Student: The target is an RNA-binding protein from Methanomassiliicoccales, or possibly one domain of it: MSVIHLDFRTFAQATEVEENVRKAMTFATGCEEIAVDHSEGYHGNKILIMTCTLSRKADIRKFFRRLSREDLQLLLDSVDQRMDDDGQFFFRLDKQKAFLEELIISSGDDCVHVRAKVESYPKRREKALENAKAMLQELLDRQDK

The starting design is a 65-residue minibinder: NEMSELELLKFFILLFFFTGDEEKAEKGVEIYRKLKKEGKSREEIRKAIAKELGLPPNLDFVVPQ

The predicted pose of the binder on its target:
């Protein structure tokens, strides 16, 4: 598993039920603990920031195996466009679908943001990209079994 | 206004998530404010921030209106 960290972040607006957003976050991520921080906008509007991390290879592998074949293929086809200079790639999970116990990659703003750190040797974006593509291809091949 | 400030706060928090670096996140917001004042498009602002912060040039992240 070339991904060594998965970091997750979502927001809960003051109008949302915190427990429901926490449930969606737990389902989407598979994290045992969700950290909640408070931030306040002008005029006293509150926003909650929910974060968690998967750092064990088994937990990270389990997360990726929950993605559909279609979404794994979407990531494989687009990982070059999602990867930064430091070998991290980004995608989004649908927050509302996660509350309904569906794990779906999203292009919408109401989402769980995902950051995947890809290990490479040597540490180069190009090698990290190769490793990420190989991992995603292996996950797709396993689903055919 | 209230909506703009909350959106900028979310934008800052997101930039911090993407970069892992508070100074980079602050710089991204500064670039947004400067280029927005100059009348640059959201696409132009997104590209400028991505280049400066080392983010993917086509990373689809929300730049506030």
């Amino acid at each position: 598993m070339s991904v060594i960290h998965l970091d997750f972040r979502t927001f809960a607006q003051a109008t949302e039920v915190e427990e429901n957003v926490r449930k969606a976050m737990t389902f989407a991520t598979g994290c045992e603990e969700i950290a909640v921080d408070h931030s306040e906008g002008y005029h006293g509007n509150k926003i909650l920031i929910m974060t968690c991390t998967l750092s064990r290879k088994a937990d990270i592998r389990k997360f990726f195996r929950r993605l559909s074949r279609e979404d794994l293929q979407l990531l494989l086809d687009s990982v070059d466009q999602r990867m930064d200079d430091d070998g991290q790639f980004f995608f989004r999970l649908d927050k509302q679908k996660a509350f309904l116990e569906e794990l779906i990659i999203s292009s919408g703003d109401d989402c769980v943001h995902v950051r995947a750190k890809v290990e490479s040797y040597p540490k180069r974006r190009e090698k990290a990209l190769e490793n990420a593509k190989a991992m995603l291809q292996e996950l797709l091949d396993r689903q055919d079994k | 206004n209230e909506m703009s400030e909350l959106e900028l706060l979310k934008f800052f928090i997101l930039l911090f998530f993407f970069t892992g670096d508070e100074e980079k996140a602050e710089k991204g917001v500064e670039i947004y404010r400067k280029l927005k004042k100059e009348g640059k498009s959201r696409e132009e602002i997104r590209k400028a921030i991505a280049k400066e912060l080392g983010l993917p040039p086509n990373l689809d992240f929300v730049v506030p209106q």

Where do they meet?

Tutor: The binder's first helix lies across the target's strands, around Arg9, Phe11, Ile47, Phe90 and His113, and reaches the loop bearing Tyr42. A binder loop runs past target residues 82 to 85, Arg92 and Asp109. All structures and effects on binding here are computed by structure prediction, not measured.

Student: In the binder's first helix, Lys10 rests against the target's Phe11 and Ile47. What does Lys10→Asp do?

Tutor: The modelled interface deteriorates sharply, leaving no reliable placement for the binder. Lysine's long hydrocarbon stem can cover nonpolar groups, whereas aspartate probably brings a charge too close to them.

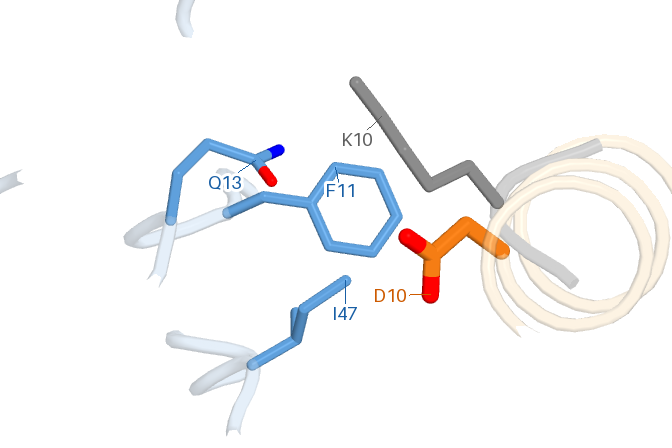
Lys10→Asp near the target's Phe11 and Ile47, with the old side chain gray, the new one orange and target residues blue. Each close-up shows one of several predicted models, with close polar atoms joined by dashes; the text follows the consensus of the predictions, so the two can differ.

Student: Leu9 only grazes target residues 39 to 41 and Ile47. And Leu9→Phe?

Tutor: The modelled interface deteriorates, and the binder's position becomes uncertain. A light contact need not mean spare room, and the ring may be too bulky.

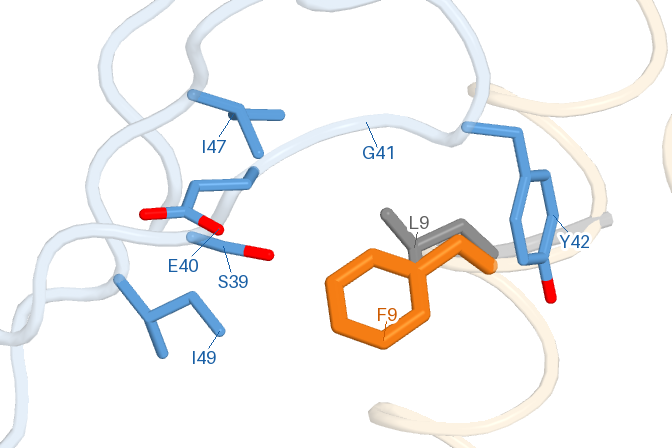
Leu9→Phe beside the target's Ser39, Glu40, Gly41 and Ile47.

Student: Gly54, in the binder's loop, makes a backbone-to-backbone hydrogen bond with the target's Asp85. What about Gly54→Gln?

Tutor: That weakens the modelled interface. Glutamine finds no lasting contact. The binder's Asn58 meets target Gln81, but its Phe17 loses target Phe8 and its Pro56 loses target Phe90. Perhaps the loop favors a backbone shape that comes easily to glycine.

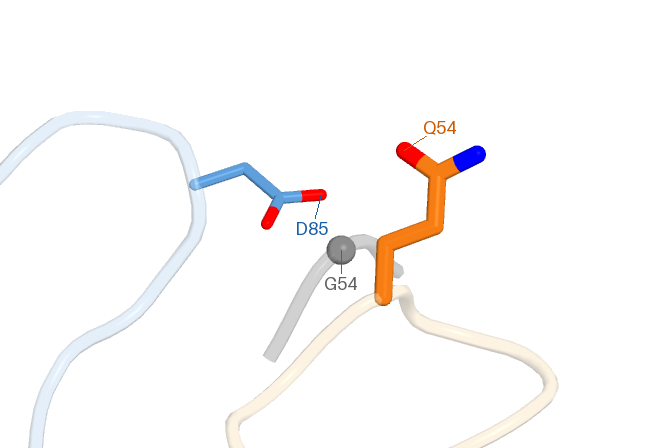
Gly54→Gln with the target's Asp85.

Student: Phe61 just brushes the target's Arg92. How does Phe61→Tyr fare?

Tutor: The modelled interface is about the same, so the starting design remains the current lead. Tyrosine is equally peripheral, and its hydroxyl seems to add little. Elsewhere, the binder's Leu6 picks up target Asn45.

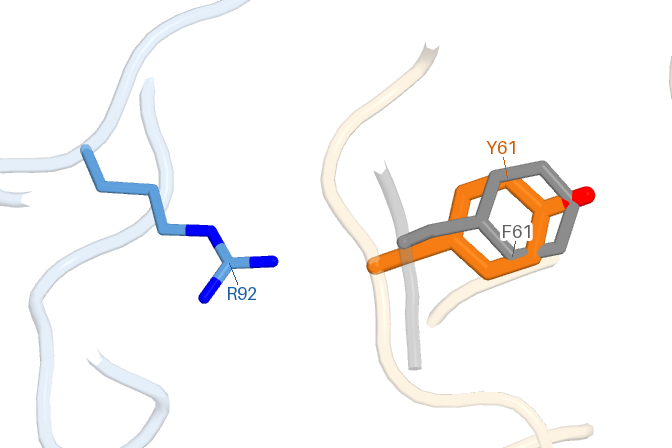
Phe61→Tyr next to the target's Arg92.

Student: Back in the first helix, Glu5 lies against the target's Tyr42. What follows from Glu5→Val?

Tutor: A large deterioration of the modelled interface, with no convincing bound arrangement. Valine likely lacks the reach and polarity for that target loop, and it suits helices less well.

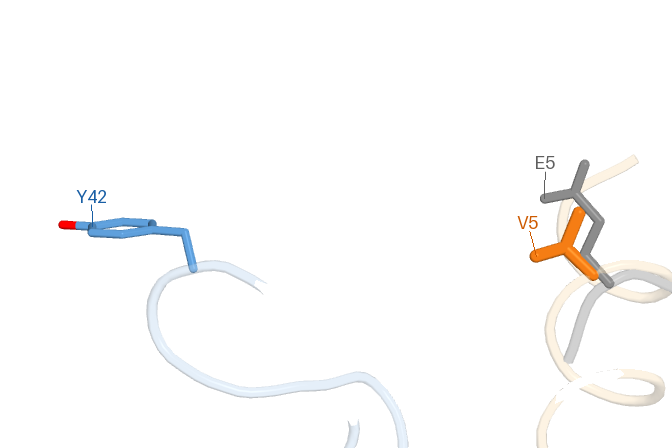
Glu5→Val by the target's Tyr42.

Student: Pro56 nestles among the target's Arg82, Met83, Asp84 and Phe90. What happens with Pro56→Asp?

Tutor: The modelled interface deteriorates badly, and the binder no longer docks with confidence. The mutation removes a ring that restrains the loop, and it may set a negative charge against target Asp84.

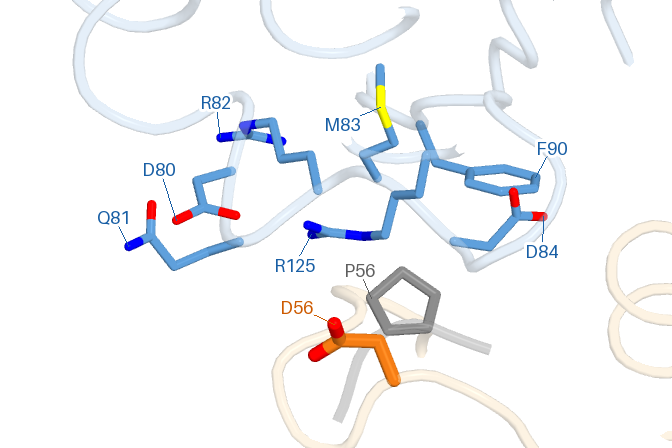
Pro56→Asp amid the target's Arg82, Met83, Asp84 and Phe90.

Student: Phe17 touches target residues 7 to 9 and 113 to 115, and hydrogen-bonds to Arg115 through backbone. And Phe17→Ile?

Tutor: The modelled interface is far poorer, and no dependable pose emerges. Isoleucine is hydrophobic too, but presumably cannot span both strands as a broad, flat ring does.

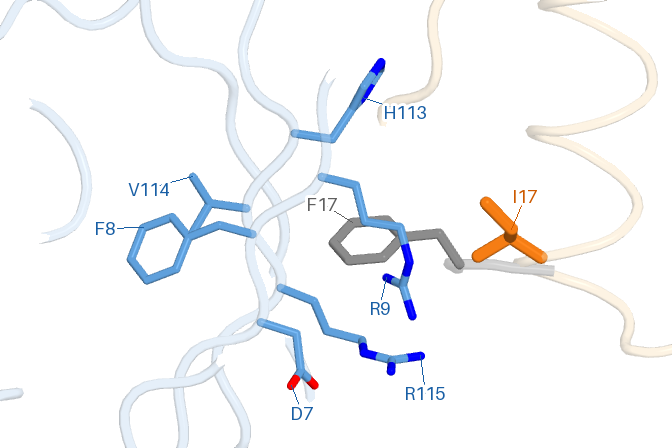
Phe17→Ile with the target's Asp7, Phe8, Arg9, His113, Val114 and Arg115.

Student: Leu6 leans on the target's Ile47. What does its isomer do, in Leu6→Ile?

Tutor: The modelled interface deteriorates. Isoleucine touches target Asn45 as well as Ile47, but the distant bond between binder Gly54 and target Asp85 disappears. The position may be sensitive to shape, though the contacts give no clear explanation.

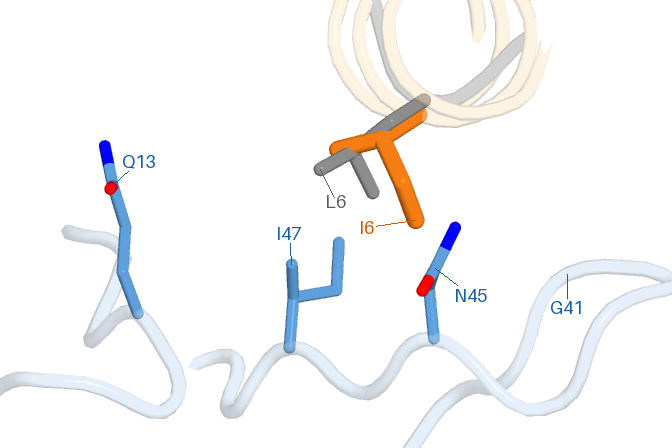
Leu6→Ile near the target's Asn45 and Ile47.

Student: Val62, in the binder's loop, contacts the target's Asp109. What about Val62→Pro?

Tutor: The modelled interface improves, and this design becomes the current lead. Proline keeps Asp109 and adds target His113, perhaps while stiffening the loop. The binder's Gly54 loses its bond to Asp85 and its Pro56 leaves Phe90, so neither contact looks essential.

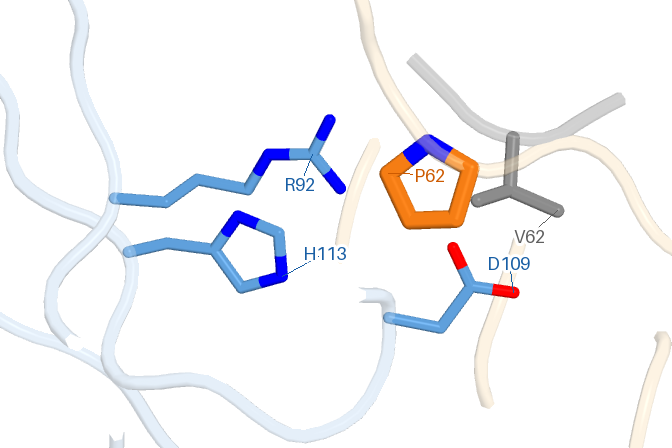
Val62→Pro with the target's Arg92, Asp109 and His113.

Student: With Pro62 in place, the binder's Phe12 has no stable contact with the target. What comes of Phe12→Tyr?

Tutor: Little changes in the modelled interface, and the current lead stands. Tyrosine also stays clear of the target, which probably explains the tolerance, although binder Phe17 slips off target Phe8.

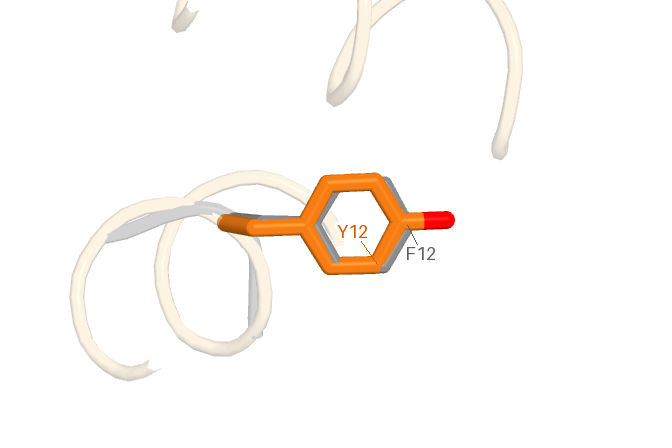
Phe12→Tyr, with no target residue near enough to show.

Student: Phe18, in the same helix, presses on the target's Phe90. How does Phe18→Met compare?

Tutor: Here the modelled interface improves greatly, and the current lead now carries Met18 and Pro62. Methionine retains Phe90, while binder Leu59 gains target Arg82 and Pro62 gains target Arg92. A slimmer, flexible side chain plausibly lets the binder's loop settle closer.

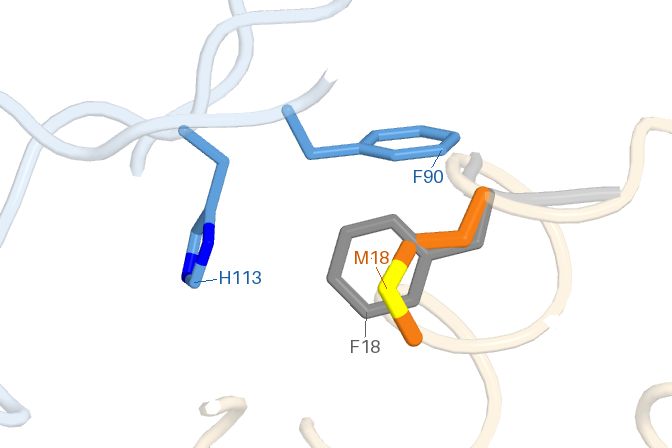
Phe18→Met beside the target's Phe90 and His113.

Student: Ile13 touches the target's Arg9, Phe11 and Ile49, with a backbone hydrogen bond to Arg9. And Ile13→Glu?

Tutor: The modelled interface holds about level, and the mutation is not kept. Glutamate preserves the hydrogen bond and the Phe11 and Ile49 contacts, and forms a salt bridge with Arg9. That pairing may only offset the cost of partly burying a charge.

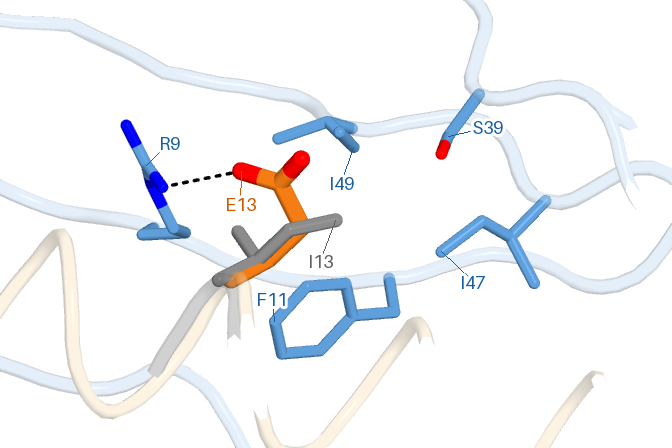
Ile13→Glu among the target's Arg9, Phe11 and Ile49.

Student: The binder's own Phe11 makes no persistent target contact. What does Phe11→Leu do?

Tutor: It leaves the modelled interface essentially unchanged, so Phe11 stays. Leucine doesn't engage the target either, and apparently the ring is dispensable.

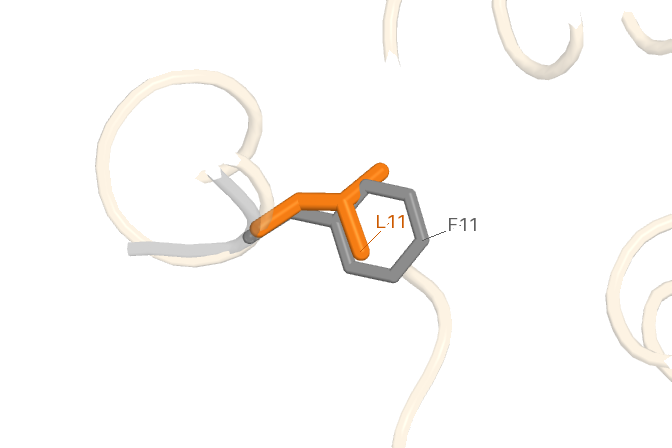
The binder's Phe11→Leu, with no target residue within drawing range.

Student: Lys37, in the binder's second helix, also lacks a regular partner on the target. What about Lys37→Ala?

Tutor: There is no real difference in the modelled interface, and the current lead is unchanged. Alanine likewise stays off the target, and probably sits comfortably in the helix.

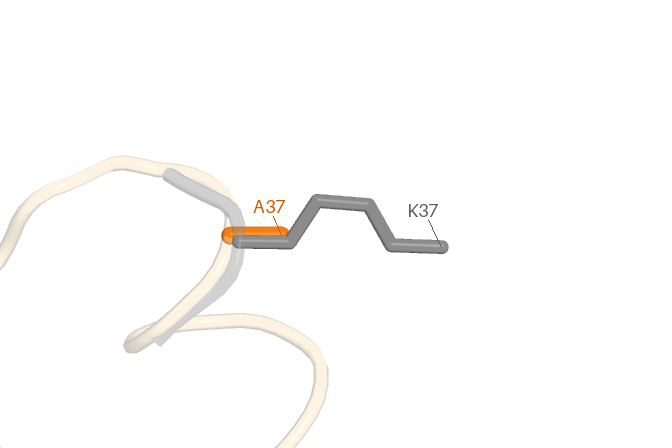
Lys37→Ala, with no target residue close enough to appear.

Student: In the current lead, Leu6 only skims the target's Asn45. What happens with Leu6→Phe?

Tutor: The modelled interface deteriorates steeply. The ring reaches target Ile47, but the binder's Glu2 loses its hydrogen bond to Asn45. Taken with the isoleucine result, this suggests that leucine's shape lets the helix seat well, and that a new contact can cost more than it brings.

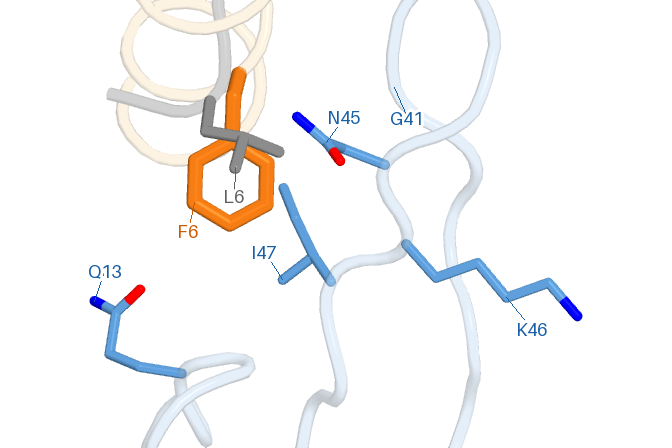
Leu6→Phe near the target's Asn45 and Ile47.

Student: Asp60 now holds the target's Arg92 by a salt bridge and a backbone hydrogen bond. And Asp60→Ala?

Tutor: Much is lost from the modelled interface. Alanine keeps no firm contact, binder Pro62 leaves Arg92, and binder Glu2 loses its bond to Asn45, though Pro56 regains target Phe90. The charge pair likely anchors the loop.

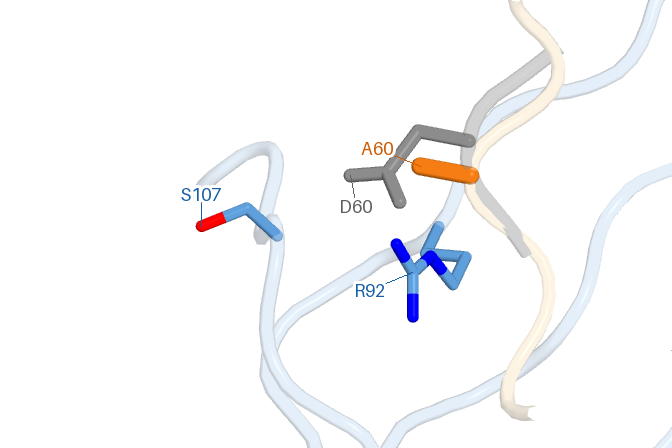
Asp60→Ala with the target's Arg92 and Ser107.

Student: Leu59 sits against the target's Arg82 and Phe90. How does Leu59→Ala turn out?

Tutor: The modelled interface deteriorates severely. Alanine merely grazes target Gln81, and added packing between binder Asp60 and target Arg92 doesn't compensate. A methyl group is probably too small to cover the Phe90 ring and the stem of Arg82.

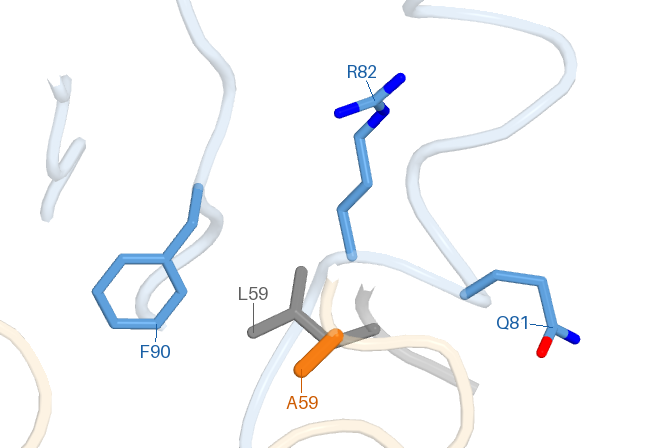
Leu59→Ala near the target's Gln81, Arg82 and Phe90.

Student: Which design is best overall?

Tutor: The one carrying Val62→Pro and Phe18→Met, whose modelled interface is confident and far better than at the start: NEMSELELLKFFILLFFMTGDEEKAEKGVEIYRKLKKEGKSREEIRKAIAKELGLPPNLDFPVPQ

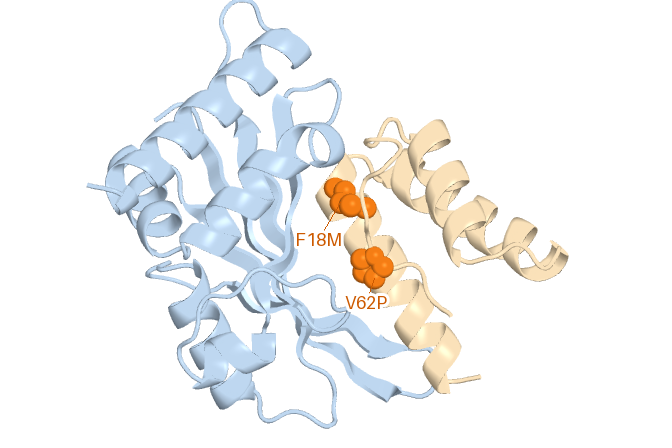
The final complex, with the target pale blue, the binder pale orange and the side chains changed from the start as orange spheres.

Student: So what does this target want from a binder?

Tutor: Along the binder's first helix, the predictions favor a broad aromatic ring at 17, between the target's Arg9 and His113 strands, and flexible methionine over phenylalanine at 18, against target Phe90. They favor lysine's long stem at 10, over target Phe11 and Ile47, and leucine at 6 and 9. Glu5 and Glu2 supply hydrogen bonds to the target's Tyr42 backbone and Asn45, though position 2 is untested.

In the binder's loop, they favor glycine at 54, proline at 56 and 62, a sizeable hydrophobic side chain at 59 and an acid at 60 for target Arg92. The binder's Arg42, also untested, pairs with target Asp109. Positions 11, 12, 13, 37 and 61 each tolerate the one substitution tried.

The predictions argue against aspartate at 10 or 56, rings at 6 or 9, side chains that branch near the backbone at 5, 6 or 17, and trimming 59 or 60 to alanine.